The surface this antibody covered ran along a strand near the target's C-terminus, out onto the acidic tail beyond it, and across neighbouring loops and helices. The target was a zinc-binding CMP/dCMP deaminase from an unclassified Armatimonadota bacterium, possibly just one domain of it.

Here is the target: MKPSWDTYFIRMAHLAATRSTCLRRKVGAIIVKDQMVLSTGYNDTPRGVKNCGEGGCARCASDTPSGTSHDTCLCIHAEMNCVIQAAYHGVSVAGGTIYCTYLPCLNCAKTLLNVGIKRIVFEGHYPDPLSLELLTNANVELVRYAGEEVPT

And here is the starting antibody Fv: VH: EVQLVESGGGLVQPGGSLRLSCVASGFTISDYEMNWVRQAPGKGLEWLSYIIGGGGSTYYADSVKGRFTISRDNAKNSMYLQMNSLRAEDTAVYYCVRYAIYVTSTSVDFYGVSWGQGTLVTVSS VL: DIVMTQSPLSLPVTPGEPASISCRSSQSIQFGKFSFLDWYLQKPGQSPQLLIYLNSYRASGVPDRFSGSGSGTDFTLKISRVEAEDVGVYYCMQDLIPYTFGQGTRLEIK

Backbone model:
């Protein structure tokens, strides 16, 4: 049985997440248009910086209480890296669908709207109500995915 | 048929450990968000943890973070809850719950929730 | 965390009469045009069963005497005519930001 397109691509986003070395959370994303993958991304430190598994981000490696280390995180989110990779290779993502293993954070959501993403598919729950509020009121289709319907 | 069967509950002393199992049938467990929910005797429901489909990322309620670990064995079509450093307040019936959701900002394609029968954990001297 | 507050906590009802249960969230649980609010019934000795999802949709097999309404942060479950089989504890739940249940409302036949 072939999976639905959304199931197929969300699984690919999870595969992209396996490249992440983030010590707190591994996140993956892909951008698709006309069933063609335009870009992939996972959360990672910037180009030329040691990754989280090598100690490149002190916040990700620390036991510091959550919410106390505001701009000390060096990791770029998967959704942002997905857009950045497309830009780096000169590929437009306008009109595309992004598949995320988590709801994009507020900053990523702003970016996705302005690069012309029309549809956002995410799995799981989201920790930031501001991102959801922004996306709910924007001209984008938001899809919460938690598996396929199985006939009983 | 979709079925969820919990097991592994029992009597354990404070500070002890216990591993709960949830065996799924009628669906592939790795395709769905799976959850643990508990209910202390005579009390309300408390969500504890979930594991999302695909890659299996996990989340925990603050009350159990650091002590409980959710995991999944796709070959056995099973989910587990490893409970360490148990306390009297962890005494409860523990439920395995599956969510099957596809909701867009404008429409509902499907929304299904399946619960197991529960397994009792008693933490007592 | 989103706190879900139910009232009343105990609801004695005469069979055939209506019942109403209130649920309030500490912040918005809106997703597009939907509110991510579920209602569950836990009958004595049983696992919880889904009654209403997304505030107003009845789960499969749930009689049409059950209805959900409300918006924003204020939600209501109504039973138009209570039957003996409706006895149990009713929970509201949000499933937008890690699940949070209300305290429960025990519906009893008086």
């Amino acid at each position: 049985m072939k999976p639905s397109w959304d199931t197929y691509f969300i699984r690919m986003a999870h595969l992209a997440a396996t490249r992440s070395t983030c010590l707190r959370r591994k996140v993956g994303a892909i951008i698709v248009k006309d069933q063609m993958v335009l870009s992939t991304g996972y959360n990672d430190t910037p180009r030329g910086v040691k990754n989280c598994g090598e100690g490149g981000c002190a916040r990700c490696a620390s036991d510091t209480p959550s919410g106390t280390s505001h701009d000390t995180c060096l990791c770029i989110h998967a959704e942002m890296n997905c857009v950045i990779q497309a830009a780096y290779h000169g590929v437009s993502v306008a009109g595309g669908t992004i598949y995320c293993t988590y709801l994009p954070c507020l900053n990523c959501a702003k970016t996705l709207l302005n690069v012309g993403i029309k549809r956002i598919v995410f799995e799981g729950h989201y920790p930031d109500p501001l991102s959801l509020e922004l996306l709910t009121n924007a001209n984008v289709e938001l899809v919460r995915y938690a598996g396929e319907e199985v006939p009983t | 048929e979709v079925q969820l069967v919990e097991s592994g509950g029992g009597l354990v002393q404070p500070g002890g450990s216990l591993r709960l199992s949830c065996v799924a049938s009628g669906f592939t467990i790795s395709d769905y968000e799976m959850n643990w929910v508990r209910q202390a005797p005579g009390k309300g429901l408390e969500w504890l943890s979930y594991i999302i489909g695909g890659g299996g990322s996990t989340y925990y309620a603050d009350s159990v973070k650091g002590r409980f670990t959710i995991s999944r064995d796709n070959a056995k079509n099973s989910m587990y809850l490893q409970m360490n450093s148990l306390r009297a307040e962890d005494t409860a019936v523990y439920y395995c719950v599956r969510y099957a959701i596809y909701v867009t900002s404008t429409s509902v394609d499907f929304y299904g929730v399946s619960w197991g029968q529960g397994t009792l954990v008693t933490v007592s001297s | 965390d989103i706190v879900m507050t139910q009232s009343p906590l105990s609801l004695p009802v005469t069979p055939g009469e209506p019942a109403s249960i209130s649920c309030r969230s500490s912040q918005s649980i809106q997703f597009g045009k939907f509110s991510f609010l579920d209602w569950y019934l836990q009958k004595p000795g049983q696992s919880p069963q889904l009654l209403i999802y997304l505030n107003s949709y009845r789960a499969s097999g749930v009689p049409d005497r059950f209805s959900g309404s409300g918006s924003g942060t204020d939600f209501t479950l109504k039973i138009s005519r209570v039957e003996a089989e409706d006895v149990g504890v009713y929970y509201c739940m949000q499933d937008l930001i890690p699940y949070t249940f209300g305290q429960g409302t025990r519906l009893e036949i008086k």

Numbering runs sequentially along each chain, rather than following an antibody scheme. Every structure and every effect on binding was computed, not measured. Each variant was built on the best design so far, which we'll call the baseline.

## Variant 1

We begin with aspartate in place of heavy-chain Gly55, phenylalanine in place of light-chain Gln27 and lysine in place of light-chain Pro98. The glycine had grazed target His14, the proline had grazed target His125 and Tyr126, and the glutamine had no steady partner.

The predicted outcome was a loss of affinity. The phenylalanine reached target Pro129 and the lysine's backbone bonded to target His125, but the aspartate found little. Lost light-chain contacts with target Thr136 and Tyr126 may have contributed.

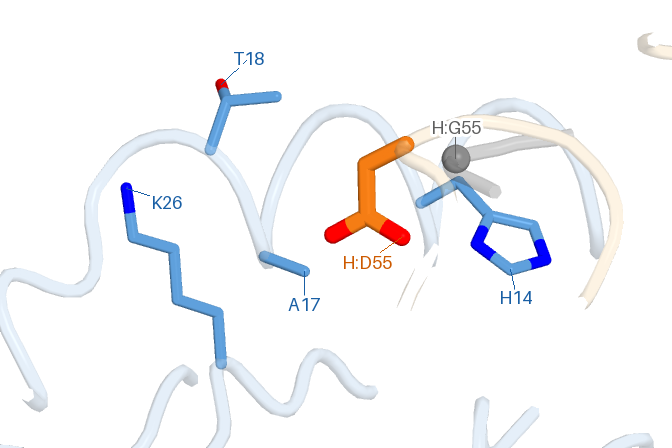
Aspartate (orange) in place of heavy-chain Gly55 (gray), with target His14, Thr18 and Lys26 in blue. Dashes in these pictures mark polar contacts in a single prediction; the description keeps to bonds found in a majority of the models.

## Variant 2

Next came proline in place of heavy-chain Gly53, valine in place of heavy-chain Tyr99 and arginine in place of light-chain Phe36. On the target, the originals had respectively bonded to Glu123, brushed Ala146 and rested against Arg144.

Think of this set as a large predicted downgrade to binding. No reliable complex emerged. Proline lacks a backbone hydrogen to donate, and arginine would face another arginine, so either was a plausible cause.

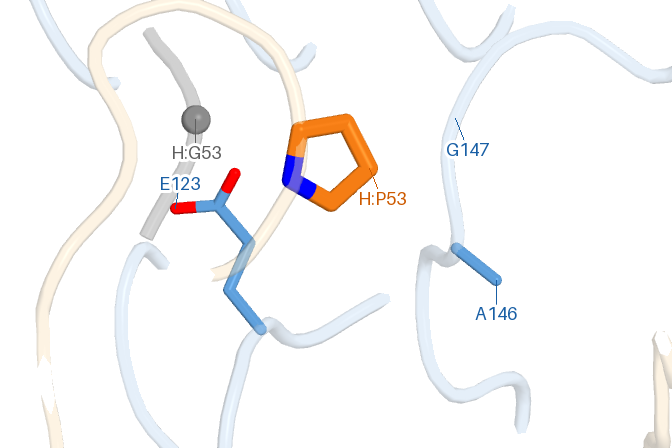
Proline in place of heavy-chain Gly53, with target Glu123, Ala146 and Gly147.

## Variant 3

The heavy chain took asparagine in place of Glu33, phenylalanine in place of Tyr102 and histidine in place of Thr104. On the target, the glutamate had hydrogen-bonded to His125 and the tyrosine to Asp6 and Arg119, while the threonine lay against Glu141 and Val143.

These substitutions sharply reduced predicted affinity. The antibody could not be placed with confidence, leaving lost polar contacts as only a guess.

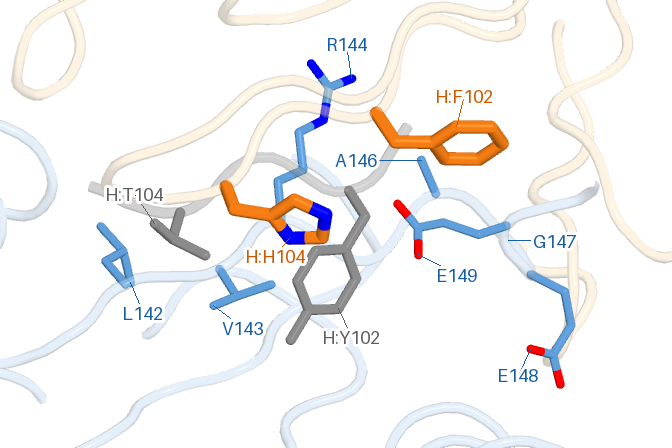
Phenylalanine and histidine in place of heavy-chain Tyr102 and Thr104, with target Leu142, Val143 and Arg144.

## Variant 4

Here the heavy chain had leucine in place of Gly55, which had skimmed target His14, and asparagine in place of Phe110, which had covered the target's tail from Gly147 to Glu149.

The consequence was that modelled binding worsened greatly. Without a trustworthy pose, no contacts could explain why.

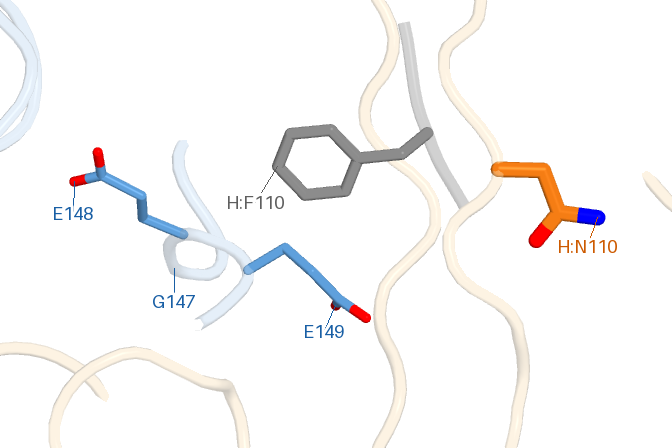
Asparagine in place of heavy-chain Phe110, with target Gly147, Glu148 and Glu149.

## Variant 5

Now take methionine in place of heavy-chain Tyr32, asparagine in place of heavy-chain Gly55 and histidine in place of light-chain Gly32. The tyrosine had lain along the target's tail, bonding to its Glu148. The first glycine sat near target His14, and the second bonded to target Thr136.

This variant was computed to bind more weakly than the baseline. Asparagine and histidine bonded to target His14 and Leu142, but methionine kept only target Gly147, and heavy-chain Ser105 lost its backbone pairing with target Leu142. The losses apparently outweighed the gains.

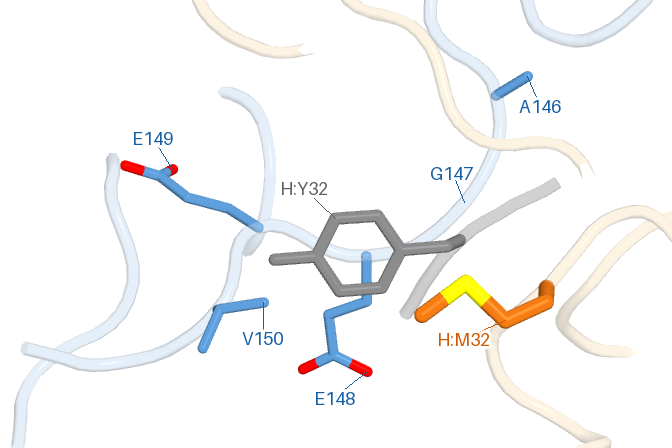
Methionine in place of heavy-chain Tyr32, with target Ala146 through Val150.

## Variant 6

This heavy chain carried phenylalanine in place of both Tyr32 and Tyr99, and arginine in place of Ser57. The tyrosines had respectively held the target's tail and brushed its Ala146; the serine had hydrogen-bonded to the target's Tyr102.

The prediction was a large loss of affinity, with no convincing complex. Perhaps arginine sat poorly near target Arg25, though nothing isolated it.

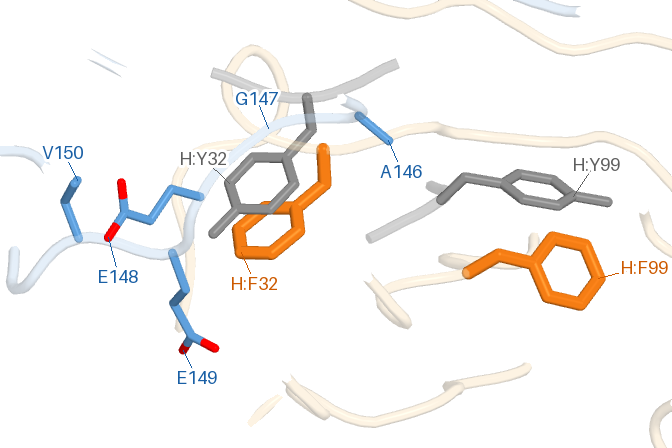
Phenylalanines in place of heavy-chain Tyr32 and Tyr99, with target Ala146 through Val150.

## Variant 7

In the third heavy-chain binding loop, methionine went in place of Ile101 and asparagine in place of Ser105. The originals had paired backbone to backbone with target Ala146 and Leu142.

Think of this pair as a predicted upgrade to binding, and both edits entered the baseline. The pairings survived, methionine lay against target Arg144, and asparagine also bonded to the backbone of target Val140. A fuller grip on the strand probably outweighed lost light-chain contacts with target Thr136 and Tyr126.

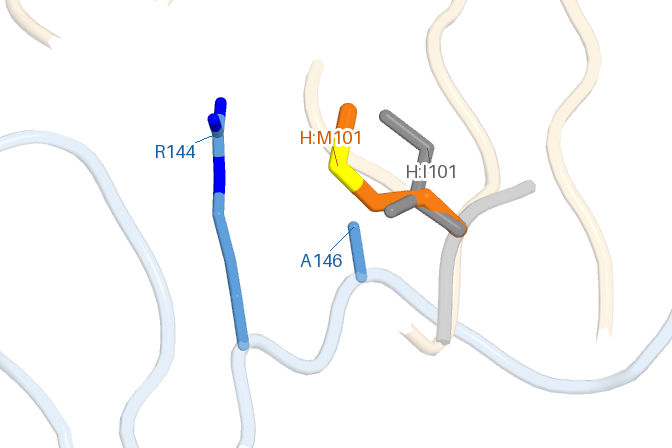
Methionine in place of heavy-chain Ile101, with target Arg144 and Ala146.

## Variant 8

Then came phenylalanine in place of heavy-chain Tyr32, serine in place of heavy-chain Phe110 and asparagine in place of light-chain Ile97. Both old rings had leaned on the target's tail, while the isoleucine now only grazed target His125 and Tyr126.

These substitutions were roughly neutral for predicted affinity and were not kept. Serine largely released the tail, but the new phenylalanine covered target Gly147 and Glu148, asparagine bonded to target Tyr126, and heavy-chain Arg98 formed a salt bridge with target Glu149. Those gains may have compensated.

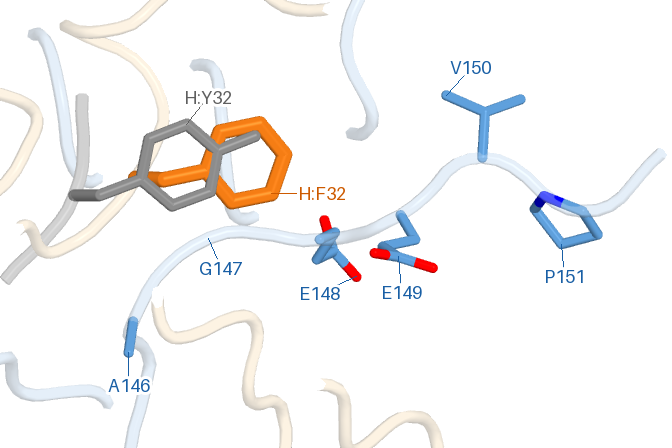
Phenylalanine in place of heavy-chain Tyr32, with target Ala146 through Pro151.

## Variant 9

Consider serine in place of heavy-chain Thr58, methionine in place of heavy-chain Asn105 and aspartate in place of light-chain Tyr99. The threonine had made little contact, the asparagine had bonded to target Val140 and Leu142, and the tyrosine had held target His125.

Here modelled binding worsened markedly. Serine stayed peripheral, aspartate bonded to target His125 without packing against it, and methionine lost the strand hydrogen bonds. Both anchors probably suffered.

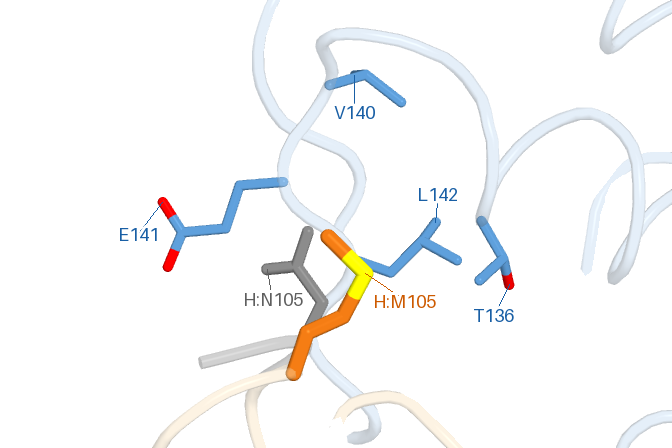
Methionine in place of heavy-chain Asn105, with target Thr136, Val140 and Leu142.

## Variant 10

This variant had valine in place of heavy-chain Tyr59, leucine in place of heavy-chain Val103 and isoleucine in place of light-chain Leu96. Their target partners had been Pro127, the Arg144 backbone and Leu132, respectively.

It was expected to bind more weakly than the baseline. Leucine added packing against target Arg144 and isoleucine kept its partner, but valine scarcely reached the target, making the missing ring the likeliest cost.

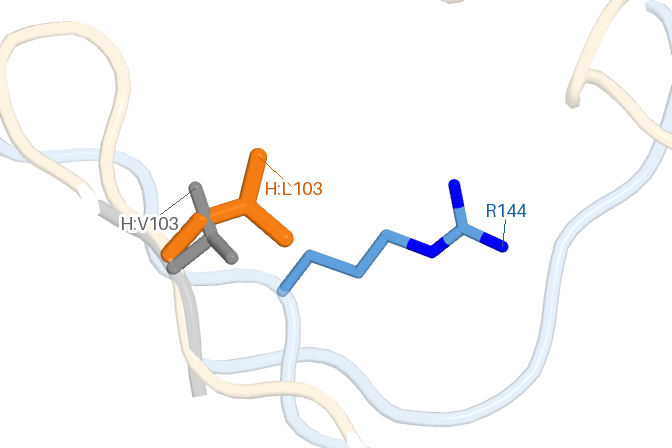
Leucine in place of heavy-chain Val103, with target Arg144.

## Variant 11

The heavy chain received asparagine in place of Asp31 and glycine in place of Ala100. In this baseline, the aspartate had lightly touched target Arg11 and Gly147, and the alanine target Ala146.

The predicted outcome was a steep loss of affinity. Asparagine bonded to target Arg11 and Glu148, yet heavy-chain Met101 came off target Arg144. The contacts gave no clear explanation, though glycine may have loosened the loop.

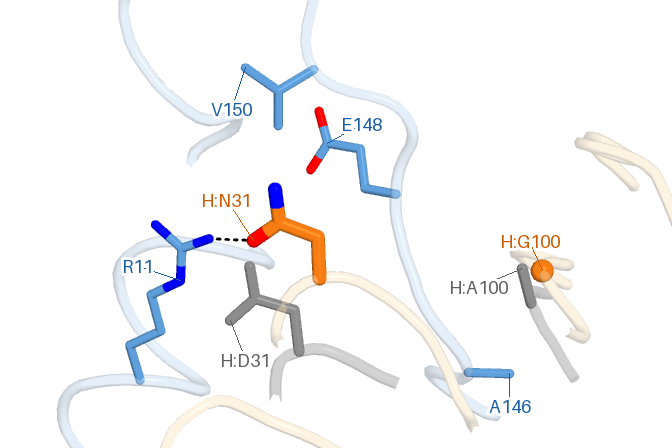
Asparagine and glycine in place of heavy-chain Asp31 and Ala100, with target Arg11, Ala146 and Glu148.

## Variant 12

Staying on the heavy chain, we had lysine in place of Gly53 and isoleucine in place of both Ser57 and Arg98. The glycine had skimmed target His14 and Glu123, the serine had bonded to target Tyr102, and the arginine had grazed target Val150.

Think of these as about neutral for predicted binding; the baseline stood. Lysine formed a salt bridge with target Glu123, and heavy-chain Ile57 nestled against target Arg25 and Tyr102. Losing the bond from heavy-chain Gly55 to target His14 may have offset that.

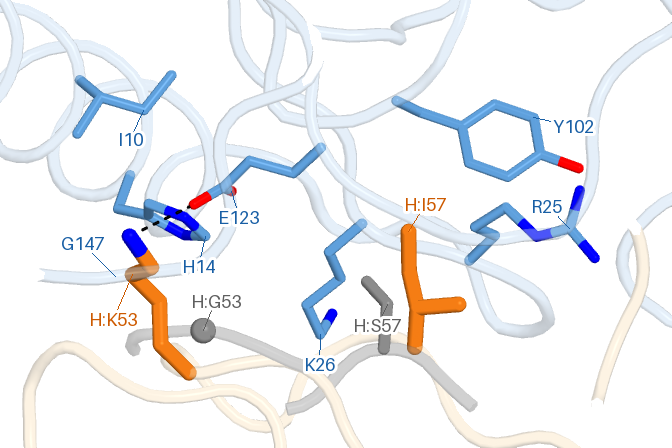
Isoleucine and lysine in place of heavy-chain Ser57 and Gly53, with target His14, Arg25, Tyr102 and Glu123.

## Variant 13

Next were alanine in place of heavy-chain Gly55, aspartate in place of heavy-chain Tyr102 and glutamate in place of light-chain Phe31. On the target, the glycine had bonded to His14 and the tyrosine to Asp6 and Arg119, while the phenylalanine sat among Phe122, Leu132, Leu142 and Arg144.

The substitutions greatly reduced predicted affinity, leaving no dependable pose. One acid facing target Asp6 and another entering a greasy patch were both plausible causes.

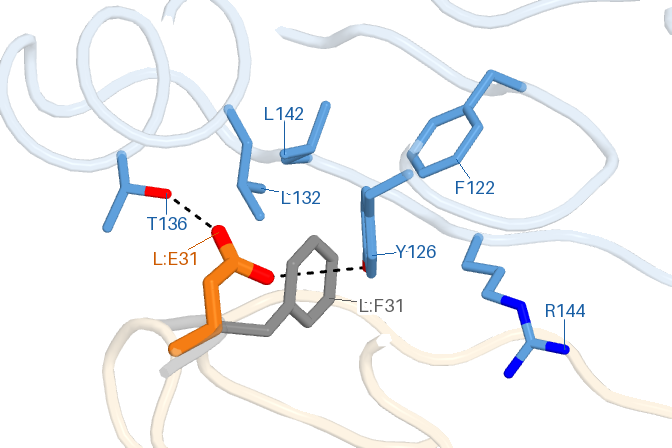
Glutamate in place of light-chain Phe31, with target Phe122, Leu132, Leu142 and Arg144.

## Variant 14

This heavy chain had phenylalanine in place of Tyr99, which had brushed target Ala146, and leucine in place of Phe110, which had spanned target Gly147 to Glu149.

With this pair, computed binding worsened. The new phenylalanine still brushed target Ala146, but leucine held only target Glu148. Thinner tail coverage, without the compensation seen in variant 8, may explain it.

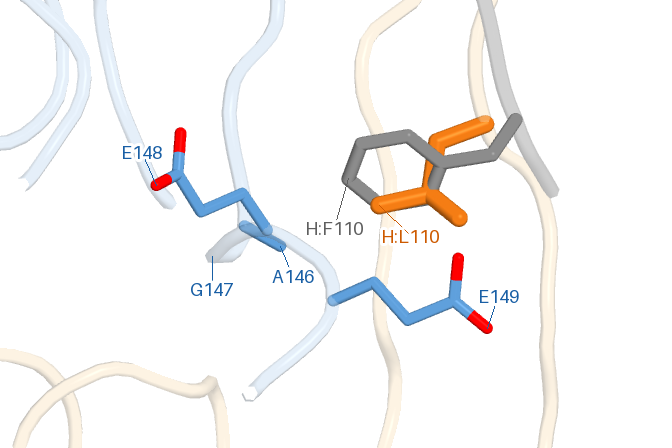
Leucine in place of heavy-chain Phe110, with target Ala146 through Glu149.

## Variant 15

Now picture serine in place of Tyr50, leucine in place of Ala100 and phenylalanine in place of Asn105, all heavy-chain edits. On the target, the originals had held His125, grazed Ala146, and bonded to Val140 and Leu142.

This variant was predicted to bind far more weakly than the baseline. Leucine met the tail and phenylalanine met target Thr136 and Leu142, but serine lost contact. Added bulk apparently could not replace the hydrogen bonds.

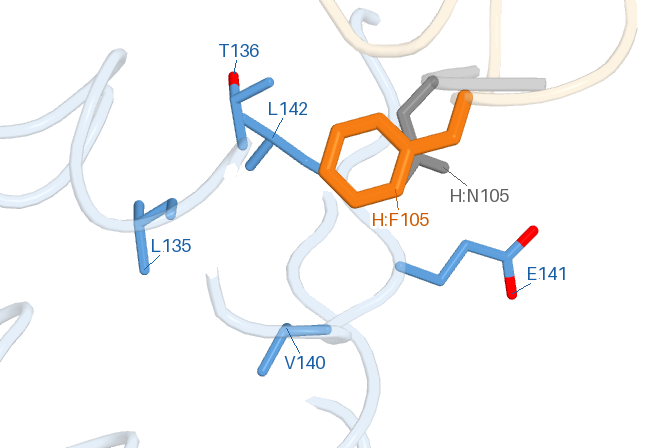
Phenylalanine in place of heavy-chain Asn105, with target Thr136, Val140 and Leu142.

## Variant 16

Take lysine in place of heavy-chain Tyr102, phenylalanine in place of light-chain Leu96 and asparagine in place of light-chain Ile97. On the target, the tyrosine had bonded to Asp6 and Arg119 while covering Val143 and Tyr145. The leucine had met target Leu132, and the isoleucine had grazed target His125 and Tyr126.

The predicted outcome was a gain of affinity, and all three edits were kept. Lysine preserved the packing and formed a salt bridge with target Asp6, despite the like charge of target Arg119 nearby. Phenylalanine added packing and a backbone bond with target Tyr126, and asparagine lay against target Tyr126 and Pro127. The charge pair and the better-covered loop may both have helped.

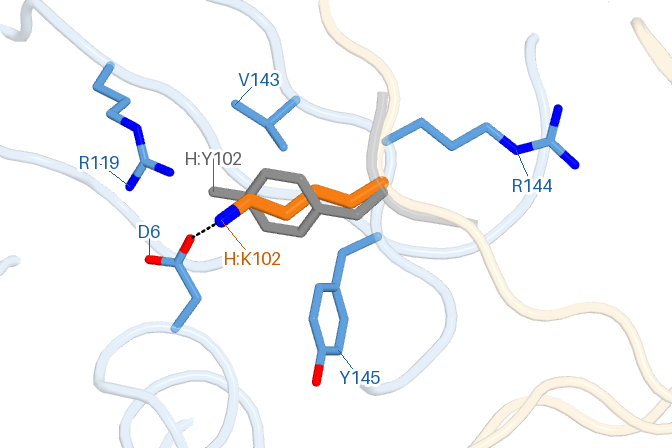
Lysine in place of heavy-chain Tyr102, with target Asp6, Arg119, Val143 and Tyr145.

## What this target wanted

Variant 16 was the best overall, with a confidently modelled interface and far better predicted binding than the start. It carried heavy-chain Met101, Lys102 and Asn105, and light-chain Phe96 and Asn97.

Here is its sequence: VH: EVQLVESGGGLVQPGGSLRLSCVASGFTISDYEMNWVRQAPGKGLEWLSYIIGGGGSTYYADSVKGRFTISRDNAKNSMYLQMNSLRAEDTAVYYCVRYAMKVTNTSVDFYGVSWGQGTLVTVSS VL: DIVMTQSPLSLPVTPGEPASISCRSSQSIQFGKFSFLDWYLQKPGQSPQLLIYLNSYRASGVPDRFSGSGSGTDFTLKISRVEAEDVGVYYCMQDFNPYTFGQGTRLEIK

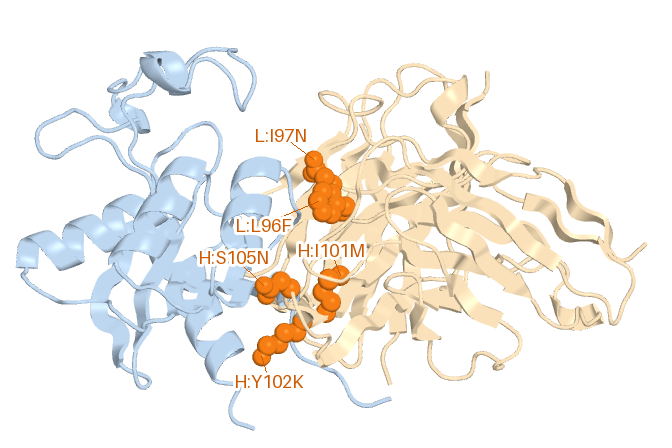
The final complex, with the target pale blue, the antibody pale orange and the changed side chains as orange spheres.

Because edits came in groups, lessons about single positions remain inferences. The predictions favored a heavy-chain loop whose backbone, at positions 101, 103 and 105, paired with target Ala146, Arg144 and Leu142. That loop did best with a flexible hydrophobic side chain at 101, a compact hydrogen-bonding one at 105, and one at 102 that could both pack and donate a bond to target Asp6.

Around it, they favored aromatic rings: heavy-chain Tyr32 and Phe110 on the tail, heavy-chain Tyr50 and light-chain Tyr99 on target His125, heavy-chain Tyr59 by target Arg25, and light-chain Phe31 and Phe96 on target Tyr126 and Leu132.

On the heavy chain, they argued against bulky hydrophobes at 105, shrinking Phe110 without compensation, and replacing Gly55 or Ala100, since every variant that did so fared worse. More tentatively, they argued against aiming acids at target Asp6 or at the hydrophobic patch around target Leu132.